# Antibody substitutions against a CopG family regulator

The target was a CopG family transcriptional regulator from Pseudomonadota, possibly a single domain of it: MAQTTAQRQAAWRARRATAGKDGNGERRLDMWVSTEADLALARLARRSAVTKRLILEQLIARADGAIVRRLDPDSEQWDLYFKAPR

The starting binder was an antibody Fv with these heavy and light variable domains: VH: EVQLVESGGGVVQPGGSLRLSCAASGFTFSKFAMSWIRQAPGKGLEWVSGISHNGWDSYYRDSVKGRFTISRDNSRKTLYLQMNSLRAEDTAVYYCARLFSGPKLKPDSNYWGQGTTVTVSS VL: DIVMTQTPLSLPVTPGEPASISCRSNQDLRDSQGINWLEWYLQKPGQSPRLLIYKATNRLSGVPDRFSGSGAGTDFTLRISRVEAEDVGVYYCMQDLNEPYTFGQGTKVDIK

Here is the predicted structure of the unmutated complex.
């Protein structure tokens, strides 16, 4: 018995919650950025021969890691940094 | 009490591979960046590689890029270094270290294991 | 890469006398807030290195007060006001401003 289109889309959405190598899921990022930022992202991806997504994730990981490596986990600054955004 | 215990060293021929492990205990491993530092016999200290607290990002000194891979398993509180295409100049004691660089350090904020010896010889 | 240069590389000392070790970098080690990301380590014979001084001038708790760090930017000094026999070993400066972190060559301090 073949799955309907609706059944296939529902199965795909259910897998998003645990997608990724660590099973933590993926989240959609949906926003407008400046033309300059978009063009720079394209250049970075082309230079490194990777996707725009990978470049974006690498930039975020480096910025986050640079902050976290200087935070004391027992400090108020740690708690503030990991507080959920508004 | 913070503990870092390295293992996986040994003798290997040039071109060979080894995987080093570092078992961590006594602190919340998943909150800290970790590093591998090595010291060739009779020589100084050399930072080899580092990895962010969540494993998103990793760093390598140029001489090991493409040959060494740092990784971590936060559920097992273990740091790894996969070393491929080993060369005689990789011969050293390899230390697992937590090199916390926060605003104020405590005596145990910066901690090094005892090291594991890697010998690359023909 | 940030290159760290220590002088001297060998420092024989008489117990009770002062000792001084210089560390120079080829790049300014200050971050945007003026913090100098420079550390001093001691490796005693047969032991793993241990931290003495962080952020150029801050002595780690438990380190004797005869140890002091000074300097800023590219030029740093570790001073031992009165060397004791237990201070024998190799001293390293290290920058942790940017990856790859880099060490000086080491200064071997030994009793004459």
């Amino acid at each position: 018995m073949a799955q309907t289109t609706a059944q296939r889309q529902a199965a795909w959405r259910a897998r998003r919650a645990t997608a990724g190598k660590d099973g933590n899921g993926e989240r959609r990022l949906d926003m407008w950025v400046s033309t300059e930022a978009d063009l720079a992202l394209a250049r970075l991806a082309r230079r490194s021969a990777v996707t725009k997504r990978l470049i974006l994730e690498q930039l975020i990981a480096r910025a986050d890691g640079a902050i976290v490596r200087r935070l004391d986990p027992d400090s108020e600054q740690w708690d503030l940094y990991f507080k959920a955004p508004r | 009490e913070v503990q870092l215990v390295e293992s996986g060293g040994g003798v290997v021929q040039p071109g060979g591979s080894l995987r080093l492990s570092c078992a961590a205990s006594g602190f919340t491993f998943s909150k800290f960046a970790m590093s591998w530092i090595r010291q060739a016999p009779g020589k100084g200290l050399e930072w080899v590689s580092g990895i962010s607290h969540n494993g998103w990002d990793s760093y390598y000194r140029d001489s090991v890029k493409g040959r060494f891979t740092i990784s971590r398993d936060n559920s097992r509180k273990t740091l790894y270094l996969q070393m491929n295409s080993l060369r005689a100049e990789d011969t050293a004691v390899y230390y697992c270290a937590r090199l916390f660089s926060g605003p104020k350090l405590k005596p145990d904020s910066n901690y090094w294991g005892q090291g594991t010896t890697v010998t690359v010889s023909s | 890469d940030i290159v760290m240069t220590q002088t001297p590389l060998s420092l024989p000392v008489t117990p009770g006398e002062p000792a001084s070790i210089s560390c120079r970098s080829n790049q300014d080690l200050r971050d945007s807030q003026g913090i100098n990301w420079l550390e001093w380590y001691l490796q005693k014979p047969g032991q793993s290195p241990r931290l003495l001084i962080y952020k150029a001038t801050n002595r780690l708790s438990g380190v004797p007060d005869r140890f002091s760090g000074s300097g800023a930017g590219t030029d740093f000094t570790l001073r031992i006001s009165r060397v004791e026999a237990e201070d024998v070993g190799v001293y390293y400066c290290m920058q942790d401003l940017n990856e790859p972190y880099t060490f000086g060559q080491g200064t071997k301090v030994d009793i004459k």

The site centred on a helical stretch of the target, from A61 to R70, and took in the following loop (L71, D72 and P73) and the helical residues W78 and F82. It mixed hydrophobic surface with charged side chains, including R62, D64, R69 and R70.

At the start, heavy CDR-H2 lay along the helix, while CDR-H1 and CDR-H3 reached the loop. The light chain met target R69 and R70, mainly through CDR-L3. Residues are numbered sequentially along each chain, not by an antibody scheme.

Every structure here, and every verdict on whether binding rose, fell or held, came from computation rather than measurement. Each round was built on and compared with the best design so far, called the template.

## Round 1: heavy W56V and light W37Q

Heavy W56V with light W37Q was predicted to weaken binding. Heavy W56 had rested against target I60 and A61, and light W37, in CDR-L1, against target R70. The variant could not be placed reliably, so its contacts were unknown. Losing two broad aromatic surfaces may have been costly, but the blame could not be divided. The template stayed as it was.

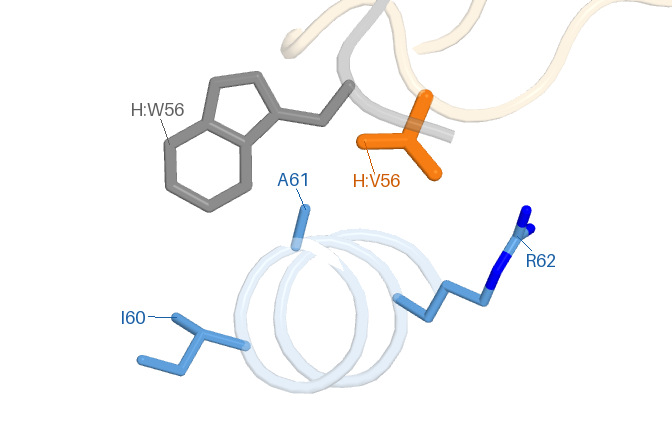
Heavy W56V beside target I60, A61 and R62, with the old side chain in gray, the new one in orange and target residues in blue. Only one of the repeated predictions is pictured each time, with dashes for its possible hydrogen bonds; a bond that most other predictions lack is treated as absent in the text.

## Round 2: heavy F100W and S101R

Computed binding went down with heavy F100W and S101R, both in CDR-H3. F100 had lain across target R69 through D72, while S101 only grazed R69 and R70. No trustworthy complex emerged, and the pair was dropped. A new arginine next to the target's arginines could have been repelled, although it was not tested alone.

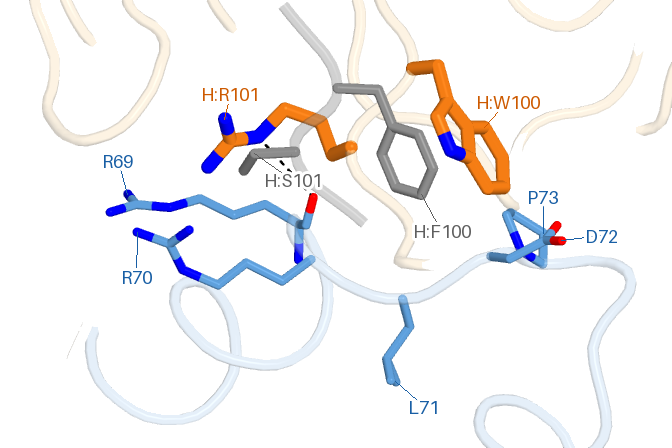
Heavy F100W and S101R beside target R69 through P73.

## Round 3: heavy H53M

Heavy H53M was expected to reduce affinity. The histidine, in CDR-H2, had sat against target V68, and with methionine the binding arrangement became uncertain. A flexible hydrophobic chain was apparently a poor stand-in for a flat, polar ring. Histidine stayed.

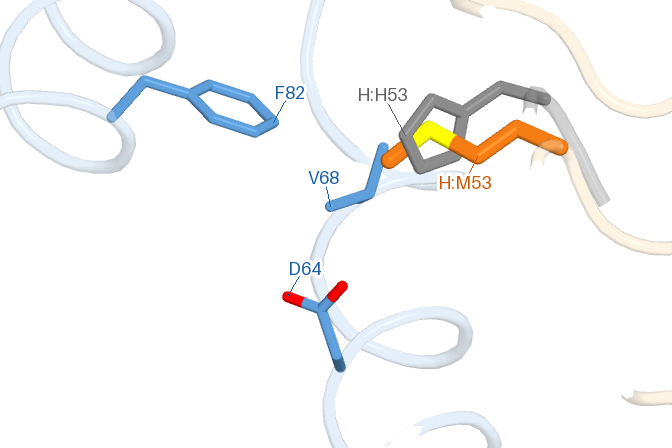
Heavy H53M near target D64, V68 and F82.

## Round 4: heavy N54D and light Y101M

Combining heavy N54D with light Y101M lowered computed binding. Heavy N54 had made no consistent contact, whereas light Y101, in CDR-L3, had leaned on target R69 and hydrogen-bonded to it. Methionine lacks the hydroxyl for that bond, but with no dependable model of the complex, the added negative charge was also a suspect. Neither was kept.

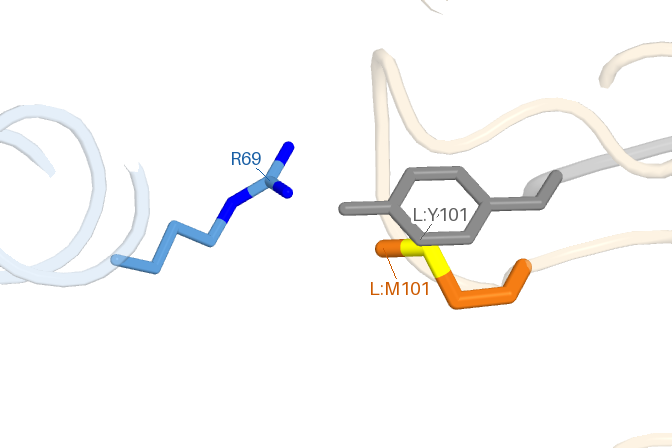
Light Y101M beside target R69.

## Round 5: heavy Y59F and light Y101R

Heavy Y59F together with light Y101R was predicted to strengthen binding. Heavy F59 lay against target R62 as the tyrosine had. Light R101 gave up the tyrosine's contacts with target R69 and placed a positive charge near it, which would normally be unfavorable.

Elsewhere, light D96 gained salt bridges to target R69 and R70, while heavy K106 lost its bridge to target D74. The new bridges may have outweighed the costs, though neither substitution could be credited alone. Both entered the template.

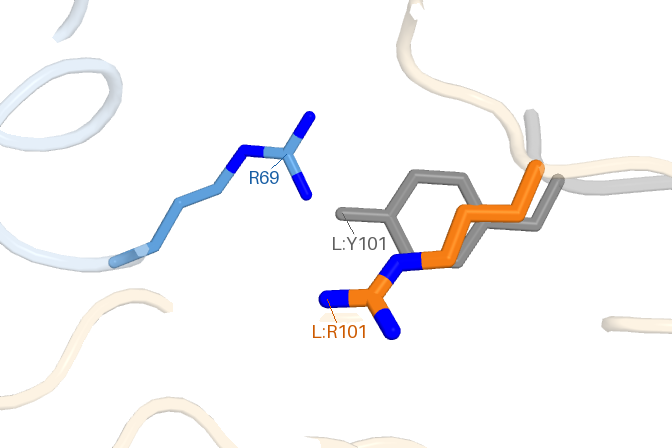
Light Y101R next to target R69.

## Round 6: heavy H53Y

Computed binding went up with heavy H53Y. Where histidine had met only target V68, tyrosine lay against D64, V68 and F82 and hydrogen-bonded to D64. It seemed well matched to this patch, offering a larger ring to the hydrophobic residues and a hydroxyl to the aspartate. Y53 was carried forward.

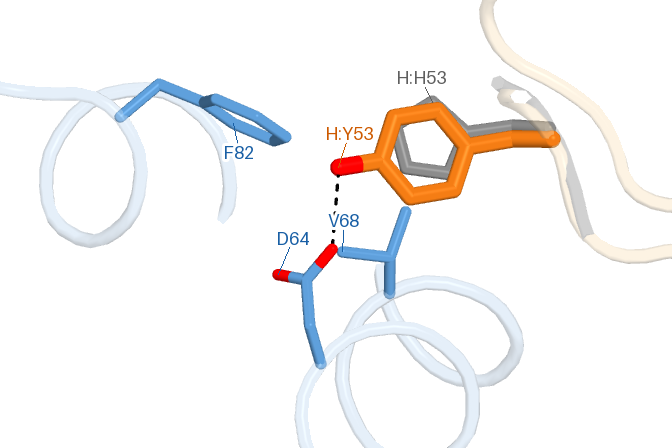
Heavy H53Y among target D64, V68 and F82.

## Round 7: light N98T

Light N98T left predicted binding essentially unchanged. Asparagine and threonine alike only brushed target R69, so this CDR-L3 side chain probably contributed little. The template kept N98.

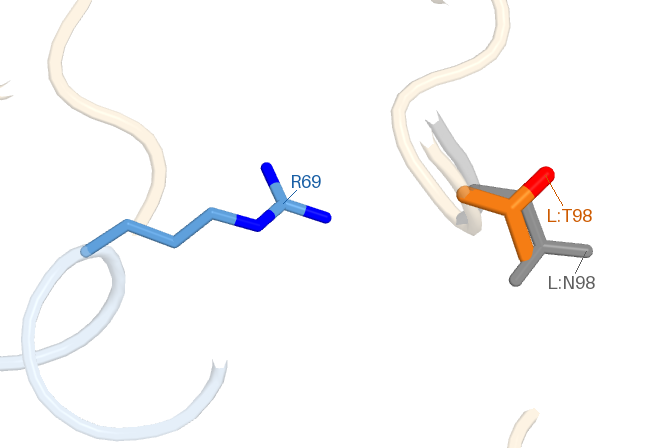
Light N98T near target R69.

## Round 8: heavy Y53D and light D96N

Heavy Y53D paired with light D96N was expected to reduce affinity sharply. The first removed the ring from target V68 and F82 and put an acid where tyrosine had bonded to target D64. The second removed the charge behind the salt bridges to target R69 and R70. Either could have done harm, and the variant had no credible placement to tell them apart. It was discarded.

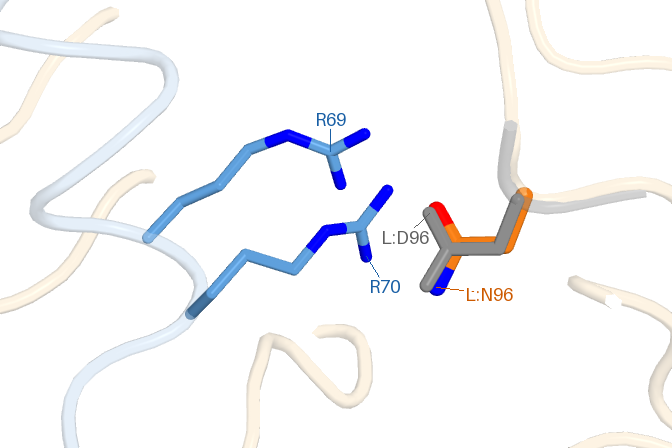
Light D96N beside target R69 and R70, with the variant laid onto the earlier design's pose.

## Round 9: heavy F100V

On its own, heavy F100V was predicted to weaken binding. Phenylalanine had covered target R70, L71 and D72, but valine merely skimmed R69. Neighbouring heavy S101 also lost its hydrogen bonds to target R70. The ring therefore seemed both to cover the target loop and to help position CDR-H3, and it was retained.

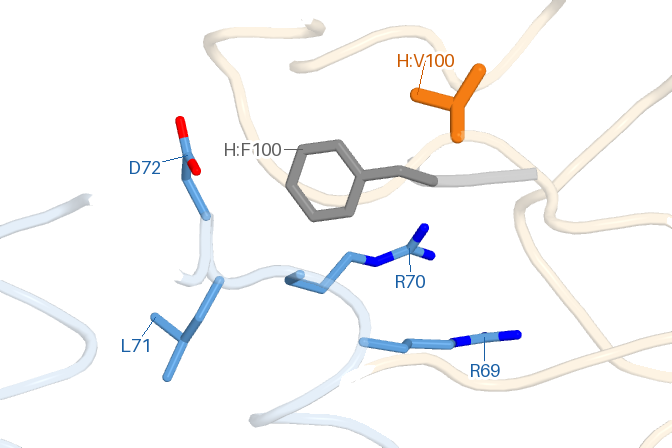
Heavy F100V beside target R69, R70, L71 and D72.

## Round 10: heavy S52N and Y53I

With heavy S52N and Y53I, computed binding fell. Position 52 stayed marginal, its faint contact shifting from target G65 to A61. Isoleucine kept the contact with target V68 but lost F82 and D64, hydrogen bond included. That loss was the likelier cause, and a new contact between heavy W56 and target I60 apparently did not make up for it. The template was unchanged.

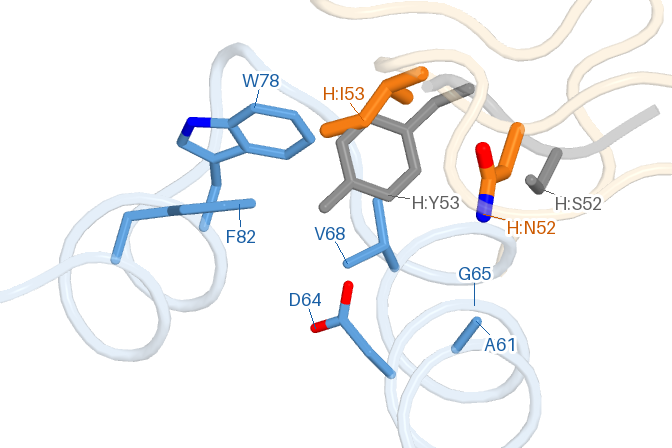
Heavy Y53I and S52N near target A61, D64, G65, V68, W78 and F82.

## Round 11: heavy Y53H and light R101Y

Restoring two starting residues through heavy Y53H and light R101Y was predicted to weaken binding greatly. The variant lacked the tyrosine that had spanned target D64, V68 and F82, and it could not be positioned with confidence, even with the positive charge beside target R69 removed. Only heavy Y59F now separated it from the start, suggesting that this substitution did little good alone. Heavy Y53 and light R101 stayed.

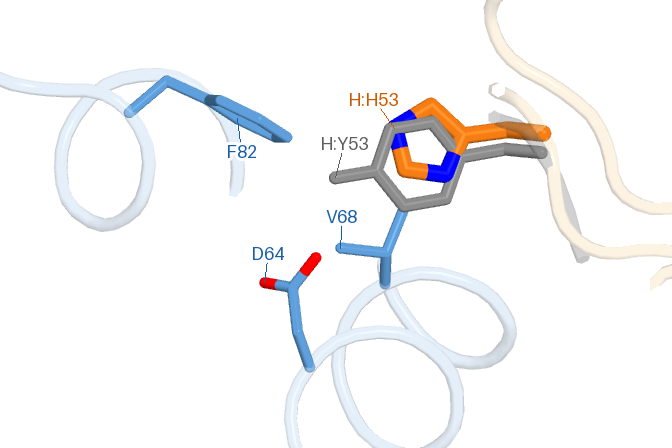
Heavy Y53H near target D64, V68 and F82.

## Round 12: heavy F100Y

Heavy F100Y was expected to leave affinity about the same. Tyrosine hydrogen-bonded to the backbone of target L71 and D72, and the ring's contacts shifted from R70, L71 and D72 to L71 and P73. Heavy S101 gained bonds to target R69 but lost its backbone bond to R70, and heavy P103 reached target D72. The extra bonds brought no clear benefit, perhaps because they replaced bonds to water. F100 remained.

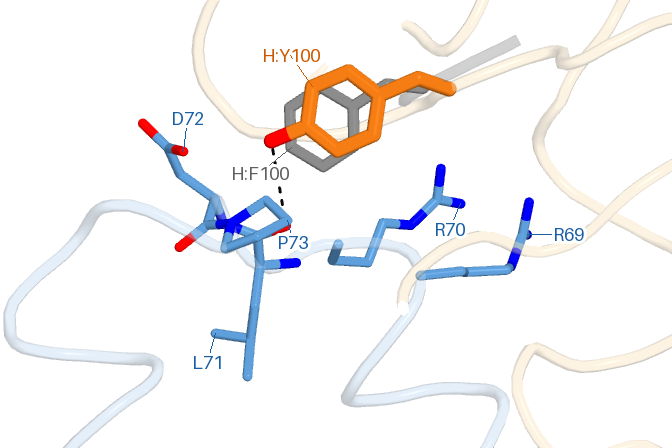
Heavy F100Y beside target R69 through P73.

## Round 13: heavy F100N and light R101Y

Predicted affinity dropped with heavy F100N and light R101Y. Like valine before it, asparagine left the target loop and scarcely reached R69, and heavy S101 again lost its bonds to target R70.

Light Y101 recovered its contact and hydrogen bond with target R69, and light L97 gained a backbone bond to R70, but light D96 lost its bridge to R69. The resemblance to round 9 pointed to the missing heavy-chain ring, without clearing the light substitution. Both were set aside.

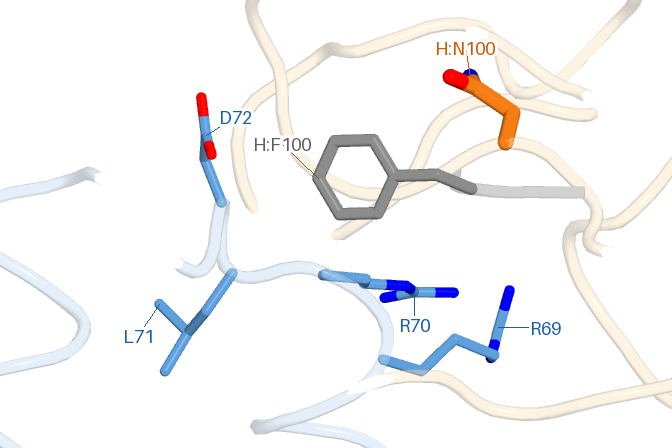
Heavy F100N beside target R69, R70, L71 and D72.

## Round 14: heavy W56L and D57A

Heavy W56L and D57A together were expected to enhance affinity. Leucine made only slight contact with target A61, where tryptophan had rested. Alanine gave up the aspartate's salt bridge to target R62 but fitted against both A61 and R62. Heavy S58 gained a backbone hydrogen bond to R62, and heavy S101 a hydrogen bond to target R69.

Smaller side chains may have let CDR-H2 settle more comfortably against the helix, though their separate effects were unknown. The pair joined the template.

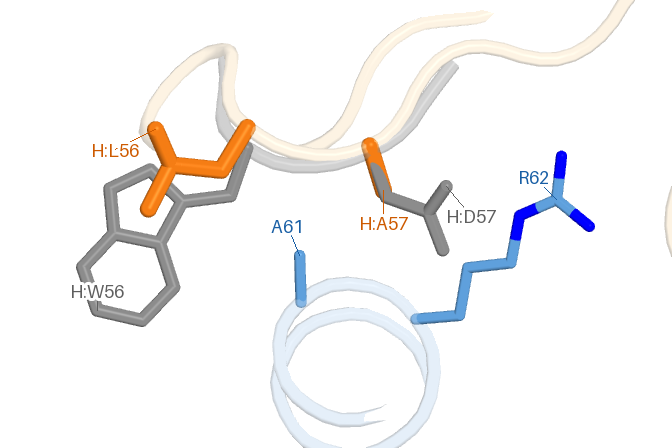
Heavy D57A and W56L beside target A61 and R62, with the old binder laid onto the new pose.

## Round 15: heavy F100Y and light P100V

Computed binding held steady with heavy F100Y and light P100V. Tyrosine kept the phenylalanine's contacts with target L71, D72 and P73 and again bonded to the backbone of L71 and D72, while heavy S58 lost its bond to target R62. Light position 100 made no lasting contact as either residue. Neither substitution was adopted.

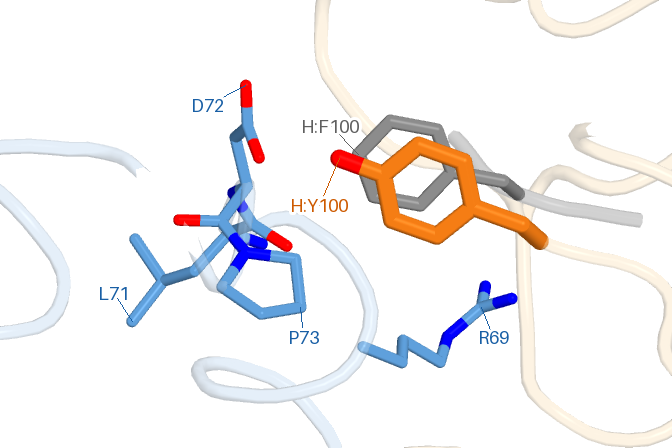
Heavy F100Y beside target R69, L71, D72 and P73.

## Round 16: heavy L56F and F100W

Heavy L56F with F100W was predicted to preserve binding. F56, like leucine, hardly met target A61. W100 still covered target L71 and D72, though not P73, and hydrogen-bonded to the backbone of R69 and L71. Heavy P103 reached target D72, but backbone bonds from heavy S58 to target R62 and from light L97 to target R69 disappeared.

Tryptophan's fit here cast more suspicion on heavy S101R in round 2, although the templates differed. The pair was not kept.

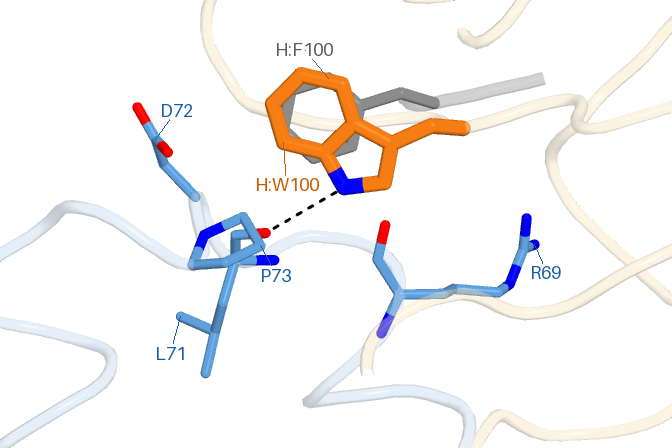
Heavy F100W beside target R69, L71, D72 and P73.

## The final design

The best design came from round 14 and carried heavy H53Y, W56L, D57A and Y59F with light Y101R: VH: EVQLVESGGGVVQPGGSLRLSCAASGFTFSKFAMSWIRQAPGKGLEWVSGISYNGLASFYRDSVKGRFTISRDNSRKTLYLQMNSLRAEDTAVYYCARLFSGPKLKPDSNYWGQGTTVTVSS VL: DIVMTQTPLSLPVTPGEPASISCRSNQDLRDSQGINWLEWYLQKPGQSPRLLIYKATNRLSGVPDRFSGSGAGTDFTLRISRVEAEDVGVYYCMQDLNEPRTFGQGTKVDIK

It was predicted to bind far more strongly than the start, with moderate confidence in the modelled interface.

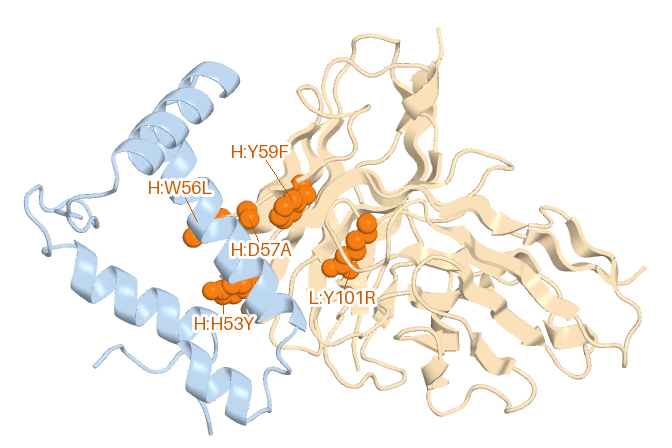
The final complex, with the target in pale blue, the binder in pale orange and side chains that differ from the start as orange spheres.

## What this target wants

The predictions favored two aromatic anchors. At heavy 53, tyrosine covered target V68 and F82 while bonding to D64, and designs with histidine, methionine, isoleucine or aspartate there fared worse. At heavy 100, phenylalanine, tyrosine or tryptophan could cover the target loop, whereas valine and asparagine could not. Heavy K31 and F32 added contact with target P73, with K31 also reaching W78, but were never varied.

Around target R69 and R70, the favored arrangement had an acid at light 96, a small hydrogen-bonding serine at heavy 101 and tryptophan at light 37, although each was replaced only alongside another substitution. Light R101 belonged to the best design despite its charge, for reasons the contacts did not fully explain.

Near target A61 and R62, the models preferred heavy L56 and A57 together over the original tryptophan and salt-bridging aspartate, with heavy F59 resting against R62. The main things to avoid, on these predictions, were losing either aromatic anchor and, less certainly, neutralizing light D96 or placing arginine at heavy 101.